Interviewer: The target is ribonuclease P protein component 1 from a Candidatus Lokiarchaeota archaeon: MKIKPRNIINQKLIGLRVQVLSVHNNLPKWEGLIIDETKNLFIISEKNKKKEIRIPKNGNLFRFYVKNKIIEVNGSLLIGRPEYRIKMKRKY

The starting nanobody, numbered sequentially along its chain, is: QVQLQESGGGLVQAGGSLRLSCAASGSTSSITSMGWYRQAPGKEREFVAGINRSGNTRYADSVKGRFTISRDNDTVYLQMNSLKPEDTAVYYCAAEIREGGYASLVIEYWGQGTQVTVSS

How does it sit?

Designer: Its CDR3 runs along a target strand, making backbone hydrogen bonds to Ile70 and Glu72 and salt bridges to Arg63 and Glu72. CDR2 meets the target's Asn25 to Lys29 stretch, and the framework reaches target Lys47. All structures and outcomes here are computed, not measured.

Interviewer: The starting design is our template, the best so far. Binder Ile51 grazes target Leu27, and Arg98 touches Asn26 and salt-bridges Glu72. Does Ile51Ala+Arg98Asn improve or worsen binding?

Designer: Neither; it is predicted to be neutral. Neither new residue keeps a steady contact, and the binder sits differently, which may mask the loss of the bridge.

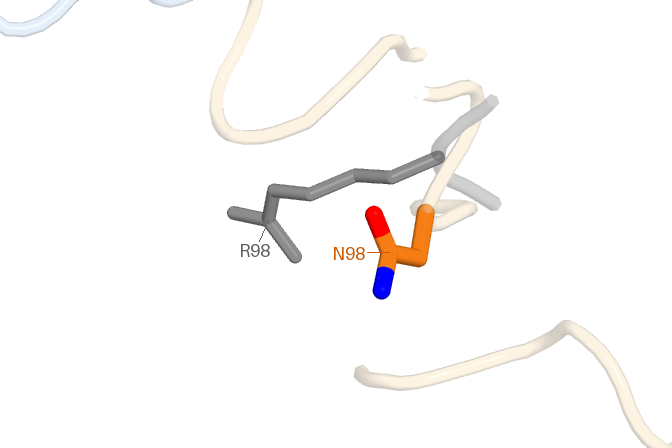
Arg98Asn, with the old binder laid onto the new pose, shows the old side chain gray and the new orange; target residues, blue in close-ups, are too distant to appear. The close-ups each come from a single predicted structure, whose polar contacts are dashed; the text counts only contacts that most of the models share.

Interviewer: Binder Asn52 touches target Leu27 and hydrogen-bonds to Asn25's backbone, while Ser104 pairs backbones with Glu72. Is Asn52Tyr+Ser104Ala a stronger or weaker candidate?

Designer: A stronger one, as modelled, and the new template. Tyr52 rests on Leu27 and Ala104 keeps the pairing. Binder Tyr102 adds a backbone bond to target Asn74 and Ala103 meets Val73. That longer pairing may outweigh the lost framework contacts with Lys47.

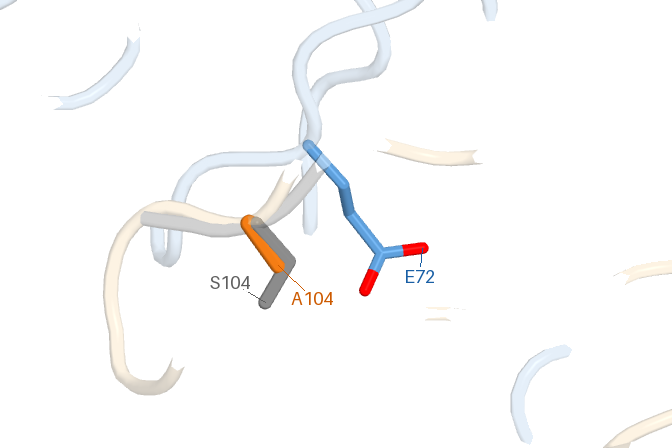
Ser104Ala is shown with target Glu72.

Interviewer: With binder Tyr52 against target Leu27, say whether reverting it, Tyr52Asn, hurts or helps.

Designer: Neither, by prediction. The Asn25 bond and Lys47 contacts return, while Ala103 leaves target Val73. Since this candidate retains Ala104, that mutation probably explains the earlier gain. The template stays.

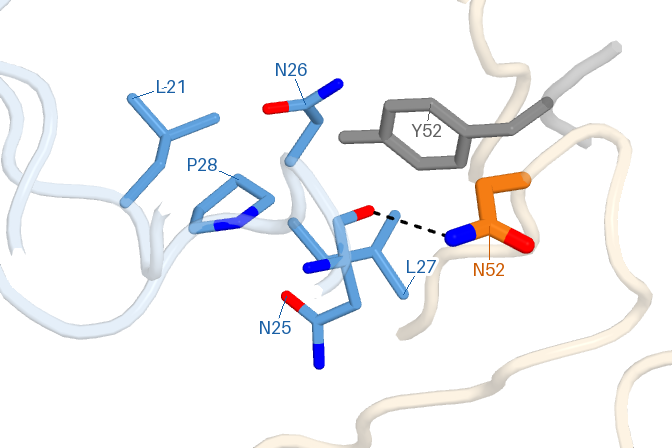
Tyr52Asn is shown with target Leu21 and Asn25 to Pro28.

Interviewer: Binder Tyr52 touches target Leu27, and Glu96 salt-bridges Arg63. Before I order Tyr52Phe+Glu96Arg, does it hurt binding?

Designer: Yes, predicted binding suffers. The pose shifts and Phe52 meets Asn26. Arg96 puts positive charge beside target Arg63, a plausible cause, although binder Glu108 takes over the bridge and the two mutations aren't separated.

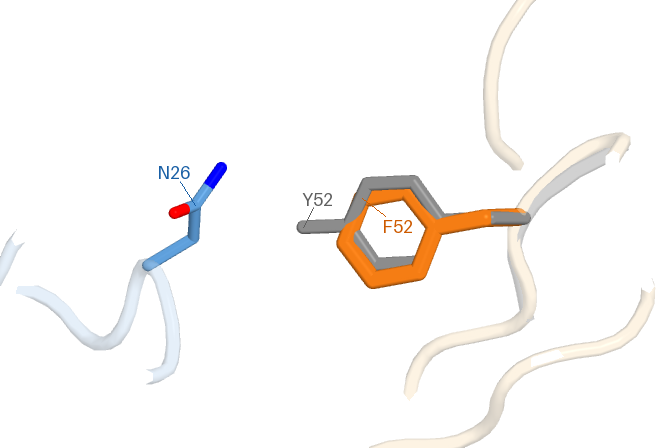
Tyr52Phe is shown with target Asn26, the old binder laid onto the new pose.

Interviewer: Binder Glu96 bridges to target Arg63, and Glu108 lies against Ile70. Does Glu96Asp+Glu108Asp push affinity up or down?

Designer: Far down, in the prediction, with no reliable pose. Aspartate keeps the charge but is one carbon shorter, so insufficient reach at either position is a possible reason.

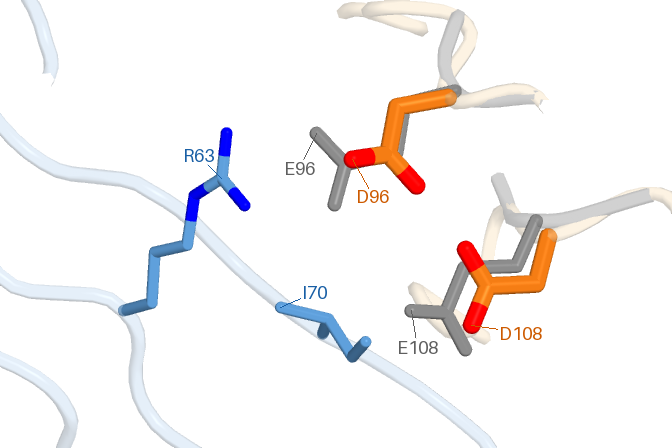
Glu96Asp+Glu108Asp is laid onto the earlier design's pose beside target Arg63 and Ile70.

Interviewer: Binder Arg58 rests on target Pro28, and Arg98 bridges to Glu72. Does binding get worse or better with Arg58Ile+Arg98Lys?

Designer: Most likely neither, the models say. Ile58 lies against Asn25 and Leu27, and Lys98 preserves the bridge, though close to positive Arg63. Both arginines seem replaceable, but the template keeps them.

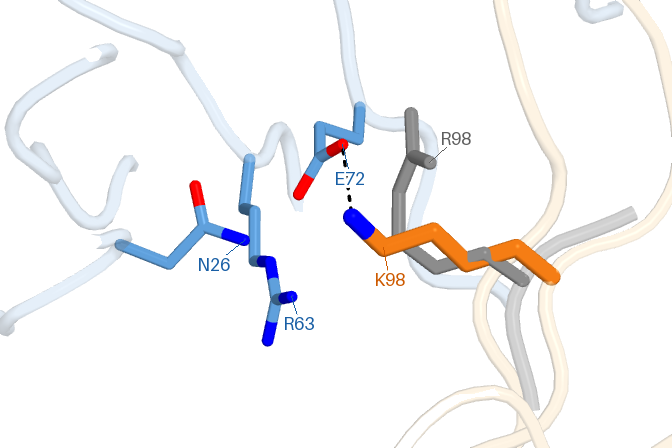
Arg98Lys is shown with target Asn26, Arg63 and Glu72.

Interviewer: Binder Tyr102 pairs with target Asn74's backbone and touches Leu77, while Ala103 meets Pro5 and Val73. Does Tyr102Asp+Ala103Gly improve or worsen binding?

Designer: It is predicted to worsen it greatly, and the pose becomes uncertain. Both mutations strip nonpolar surface from a hydrophobic patch, and glycine may also loosen the loop.

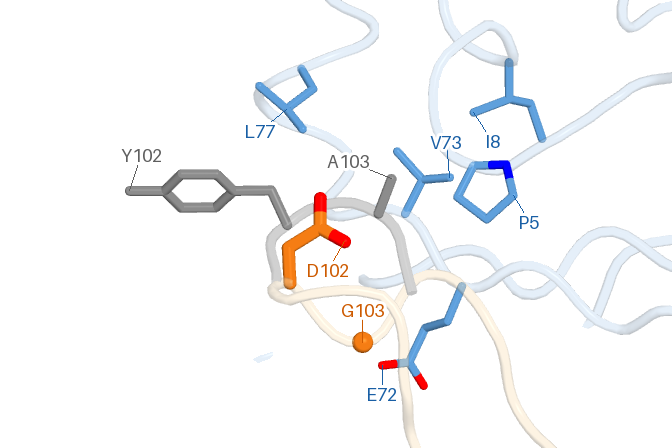
Tyr102Asp+Ala103Gly is laid onto the earlier design's pose near target Pro5, Ile8, Glu72, Val73 and Leu77.

Interviewer: Take binder Tyr52, on target Leu27, and Arg98, bridging Glu72. Is Tyr52His+Arg98Tyr stronger or weaker than the template?

Designer: Weaker, as computed, with no dependable pose. Tyrosine cannot form the salt bridge, but neither could Asn98 in a neutral candidate. Its bulk, or the histidine, may matter instead.

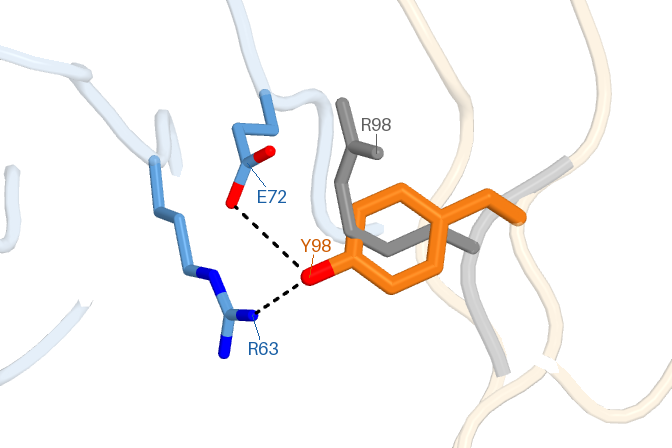
Arg98Tyr is shown with target Arg63 and Glu72.

Interviewer: Binder Ala103 touches target Pro5 and Val73. Does Ala103Ile alone hurt or help?

Designer: It helps predicted binding a great deal and becomes the template. Ile103 keeps both contacts and reaches Leu77, probably filling hydrophobic space that alanine leaves empty. Binder Glu44 and Phe47 also settle against target Lys47 and Pro28, respectively.

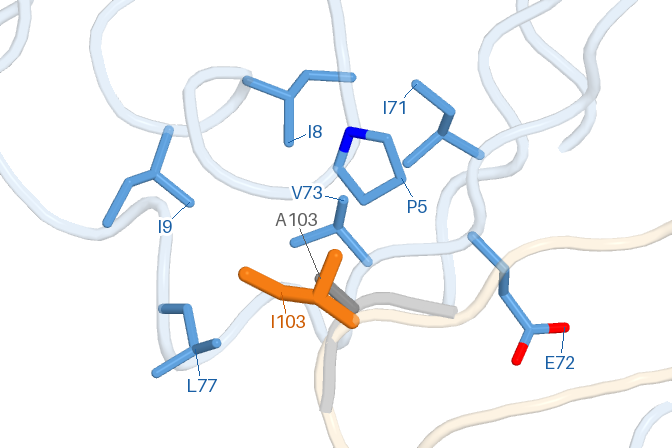
Ala103Ile is shown among target Pro5, Ile8, Ile9, Ile71 to Val73 and Leu77.

Interviewer: Now binder Tyr52 hydrogen-bonds to target Asn26, Ile103 touches Pro5, Val73 and Leu77, and Leu105 meets Lys69. Would Tyr52Gly+Ile103Val+Leu105Thr hurt binding?

Designer: No, it actually helps in the prediction, so all three carry forward. Gly52 only grazes Leu27, Val103 retains Pro5, and Thr105 brushes Pro5 and Ile70. The pose shifts, and binder Tyr37, Glu44 and Arg45 gain hydrogen bonds to target Gln19, Asn48 and Lys47, respectively. Smaller side chains may let the framework settle, though no single mutation can take the credit.

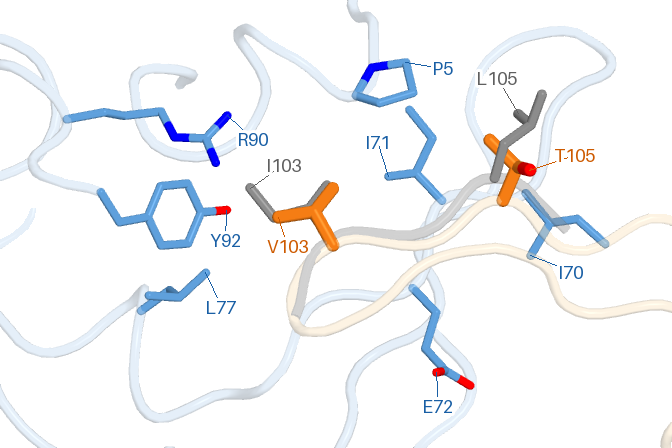
Ile103Val+Leu105Thr is shown with target Pro5, Ile70 to Glu72, Leu77, Arg90 and Tyr92.

Interviewer: Binder Ser33 skims target Leu27, and Thr105 skims Pro5 and Ile70. Does Ser33Thr+Thr105Leu push affinity up or down?

Designer: Sharply down, as modelled. Thr33 presses on Leu27 and Leu105 on Pro5 and Lys69, but those three framework hydrogen bonds disappear. Extra local bulk may unseat the wider interface.

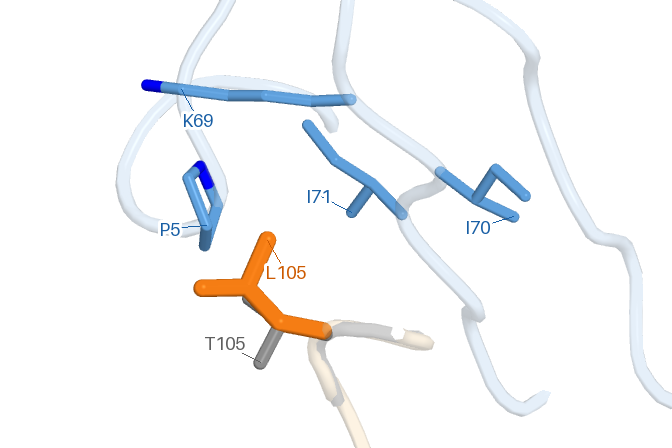
Thr105Leu is shown with target Pro5 and Lys69 to Ile71.

Interviewer: Binder Ser33 grazes target Leu27, Asn56 hydrogen-bonds to Asn25, and Tyr102 contacts Asn74 and Leu77. Is binding worse or better with Ser33Thr+Asn56Gln+Tyr102Leu?

Designer: Much worse, most likely, going by the models. Thr33 hardly touches the target, Gln56 merely rests on Asn25, and hydrogen bonds to Asn25, Lys47 and Asn48 go. Leu102 keeps tyrosine's partners, so its contacts don't explain the drop.

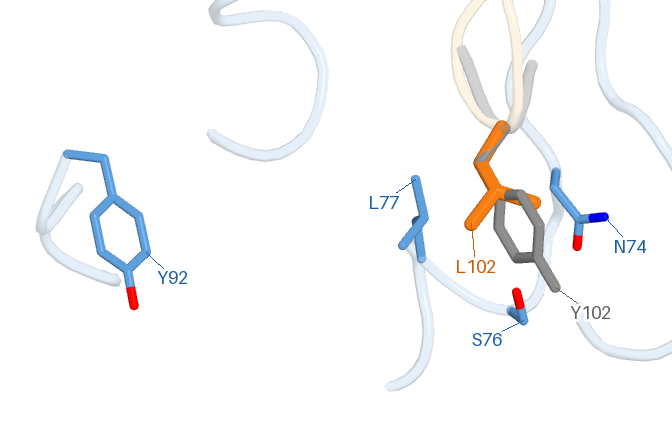
Tyr102Leu is shown with target Asn74, Ser76, Leu77 and Tyr92.

Interviewer: Binder Ser33 and Gly52 both brush target Leu27, and Val103 touches Pro5. Does Ser33Thr+Gly52Asn+Val103Ile improve or worsen binding?

Designer: Neither; the prediction looks neutral. Thr33 meets Leu27, Asn52 bonds to Asn25's backbone, and Ile103 adds Val73 and Leu77, perhaps offsetting other bonds lost at Asn25 and Asn48. Thr33 is tolerable here, which casts suspicion on its companions in the previous two candidates. The template stays.

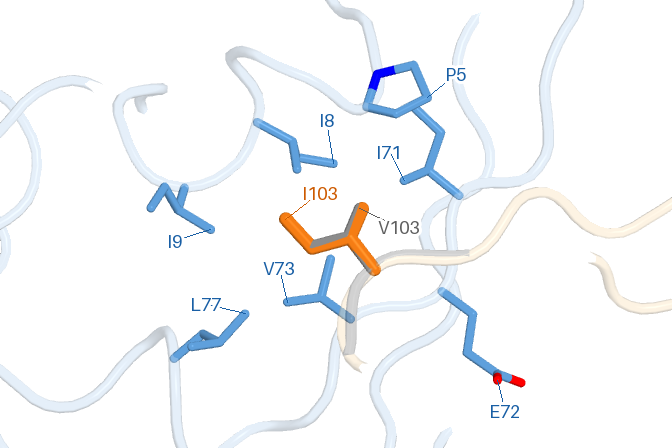
Val103Ile is shown with target Pro5, Ile8, Ile9, Ile71 to Val73 and Leu77.

Interviewer: Binder Gly52 grazes target Leu27, Val103 meets Pro5, and Thr105 brushes Pro5 and Ile70. Is Gly52Asn+Val103Ile+Thr105Leu stronger or weaker?

Designer: A weaker binder, by prediction. Asn52 and Ile103 behave much as before, the same bonds go, and Leu105 leans on Pro5. Comparison with the preceding candidate points to leucine, although position 33 also differs.

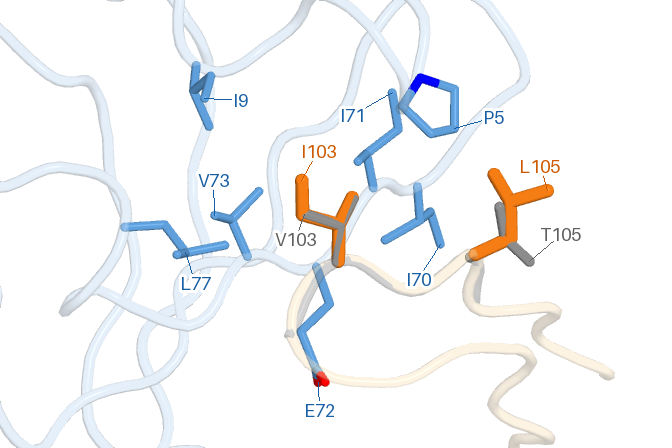
Val103Ile+Thr105Leu is shown with target Pro5, Ile9, Ile70 to Val73 and Leu77.

Interviewer: Binder Ser33 skims target Leu27, Thr57's backbone bonds to Asn25, and Thr105 skims Pro5 and Ile70. Does Ser33Val+Thr57Val+Thr105Val hurt or help?

Designer: It hurts predicted binding badly. Val33 meets Asn26 and Leu27, Val57 loses the Asn25 bond, and the framework's bonds to Gln19 and Asn48 vanish. Val105 matches threonine in size and contacts, so bulk at 105 cannot explain this. Any of the three lost hydroxyls might matter.

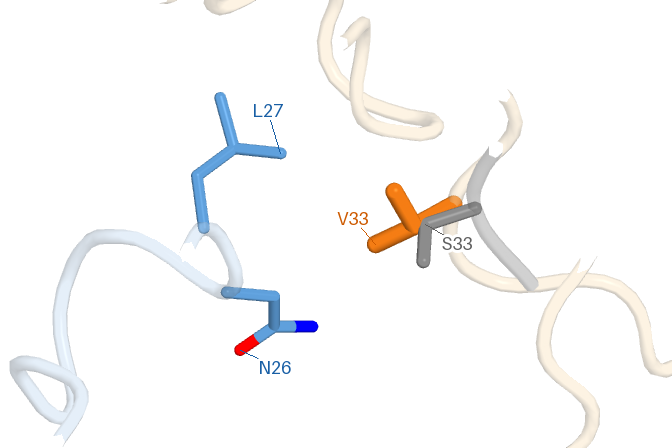
Ser33Val is shown with target Asn26 and Leu27.

Interviewer: Binder Gly52 brushes target Leu27, and Asn56 hydrogen-bonds to Asn25. Before I order Gly52Asn+Asn56Gln, does it hurt?

Designer: No, it computes as essentially neutral, and the template stands. Gln56 rests on Asn25 while Asn52 bonds to its backbone, perhaps compensating for lost bonds. With Gln56 and Thr33 each tolerated elsewhere, Tyr102Leu becomes the likelier cause of that earlier drop.

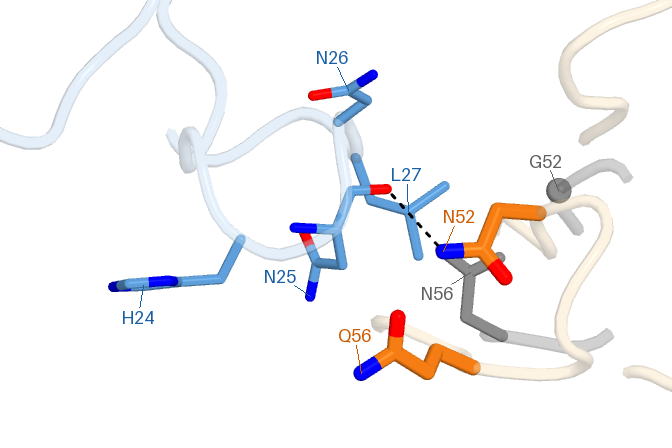
Gly52Asn+Asn56Gln is shown with target His24 to Leu27.

Interviewer: Binder Gly50 grazes target Leu27, and Thr105 grazes Pro5 and Ile70. Does Gly50Ala+Thr105Gln push affinity up or down?

Designer: Far down, the models suggest. Ala50 still only skims Leu27 and Gln105 skims Ile70, while the framework loses its Gln19 and Asn48 bonds. Either larger residue might disturb the seating, but their own contacts don't show how.

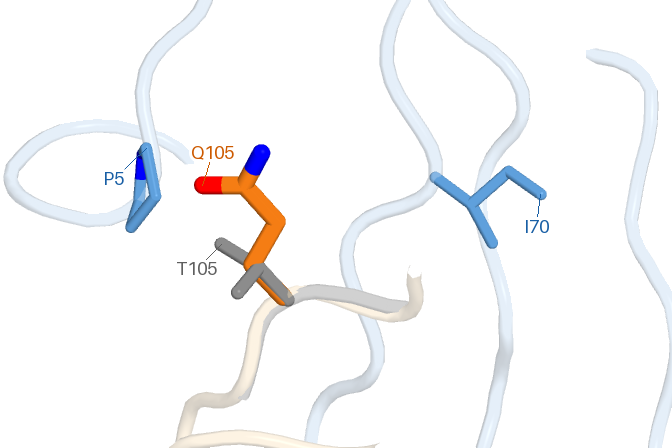
Thr105Gln is shown with target Pro5 and Ile70.

Interviewer: Which design comes out best?

Designer: The template carrying Asn52Gly+Ala103Val+Ser104Ala+Leu105Thr relative to the start. It is predicted to bind far better, with a confidently modelled interface: QVQLQESGGGLVQAGGSLRLSCAASGSTSSITSMGWYRQAPGKEREFVAGIGRSGNTRYADSVKGRFTISRDNDTVYLQMNSLKPEDTAVYYCAAEIREGGYVATVIEYWGQGTQVTVSS

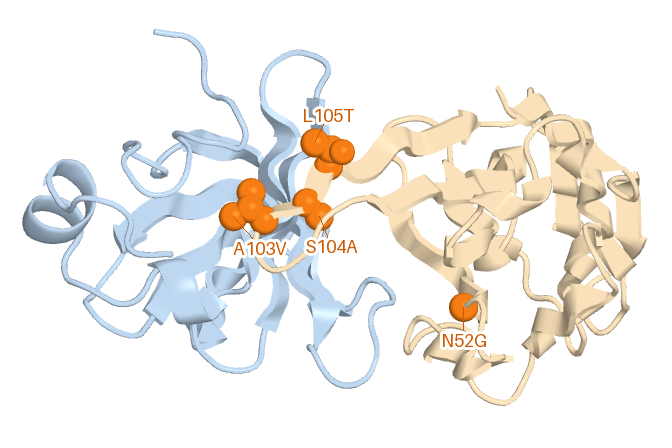
The final complex has the target pale blue, the binder pale orange, and side chains that differ from the start as orange spheres.

Interviewer: What does this target want from a binder?

Designer: The predictions favor a CDR3 whose residues 102, 104 and 106 pair backbones with target Asn74, Glu72 and Ile70. They favor tyrosine at 102 against Leu77, valine or isoleucine at 103 against Pro5, and alanine at 104. Small, polar threonine seems best at 105, though it is never changed alone. Binder Glu96 suits target Arg63, while Glu108 touches Ile70 and bonds to Tyr65. Arginine or lysine at 98 can bridge to Glu72, but that bridge seems less essential.

Beyond CDR3, the favored pose has binder Asn56 and Thr57 bonding to target Asn25, and framework Tyr37, Glu44 and Arg45 bonding to Gln19, Asn48 and Lys47. Position 52 accepts several side chains, or none.

Judging from combined mutations, the predictions disfavor positive charge at 96, shortening both glutamates, stripping nonpolar surface from 102 and 103, and replacing Tyr102 or Thr105. Added local contact tends to be a poor trade when it costs the framework its hydrogen bonds.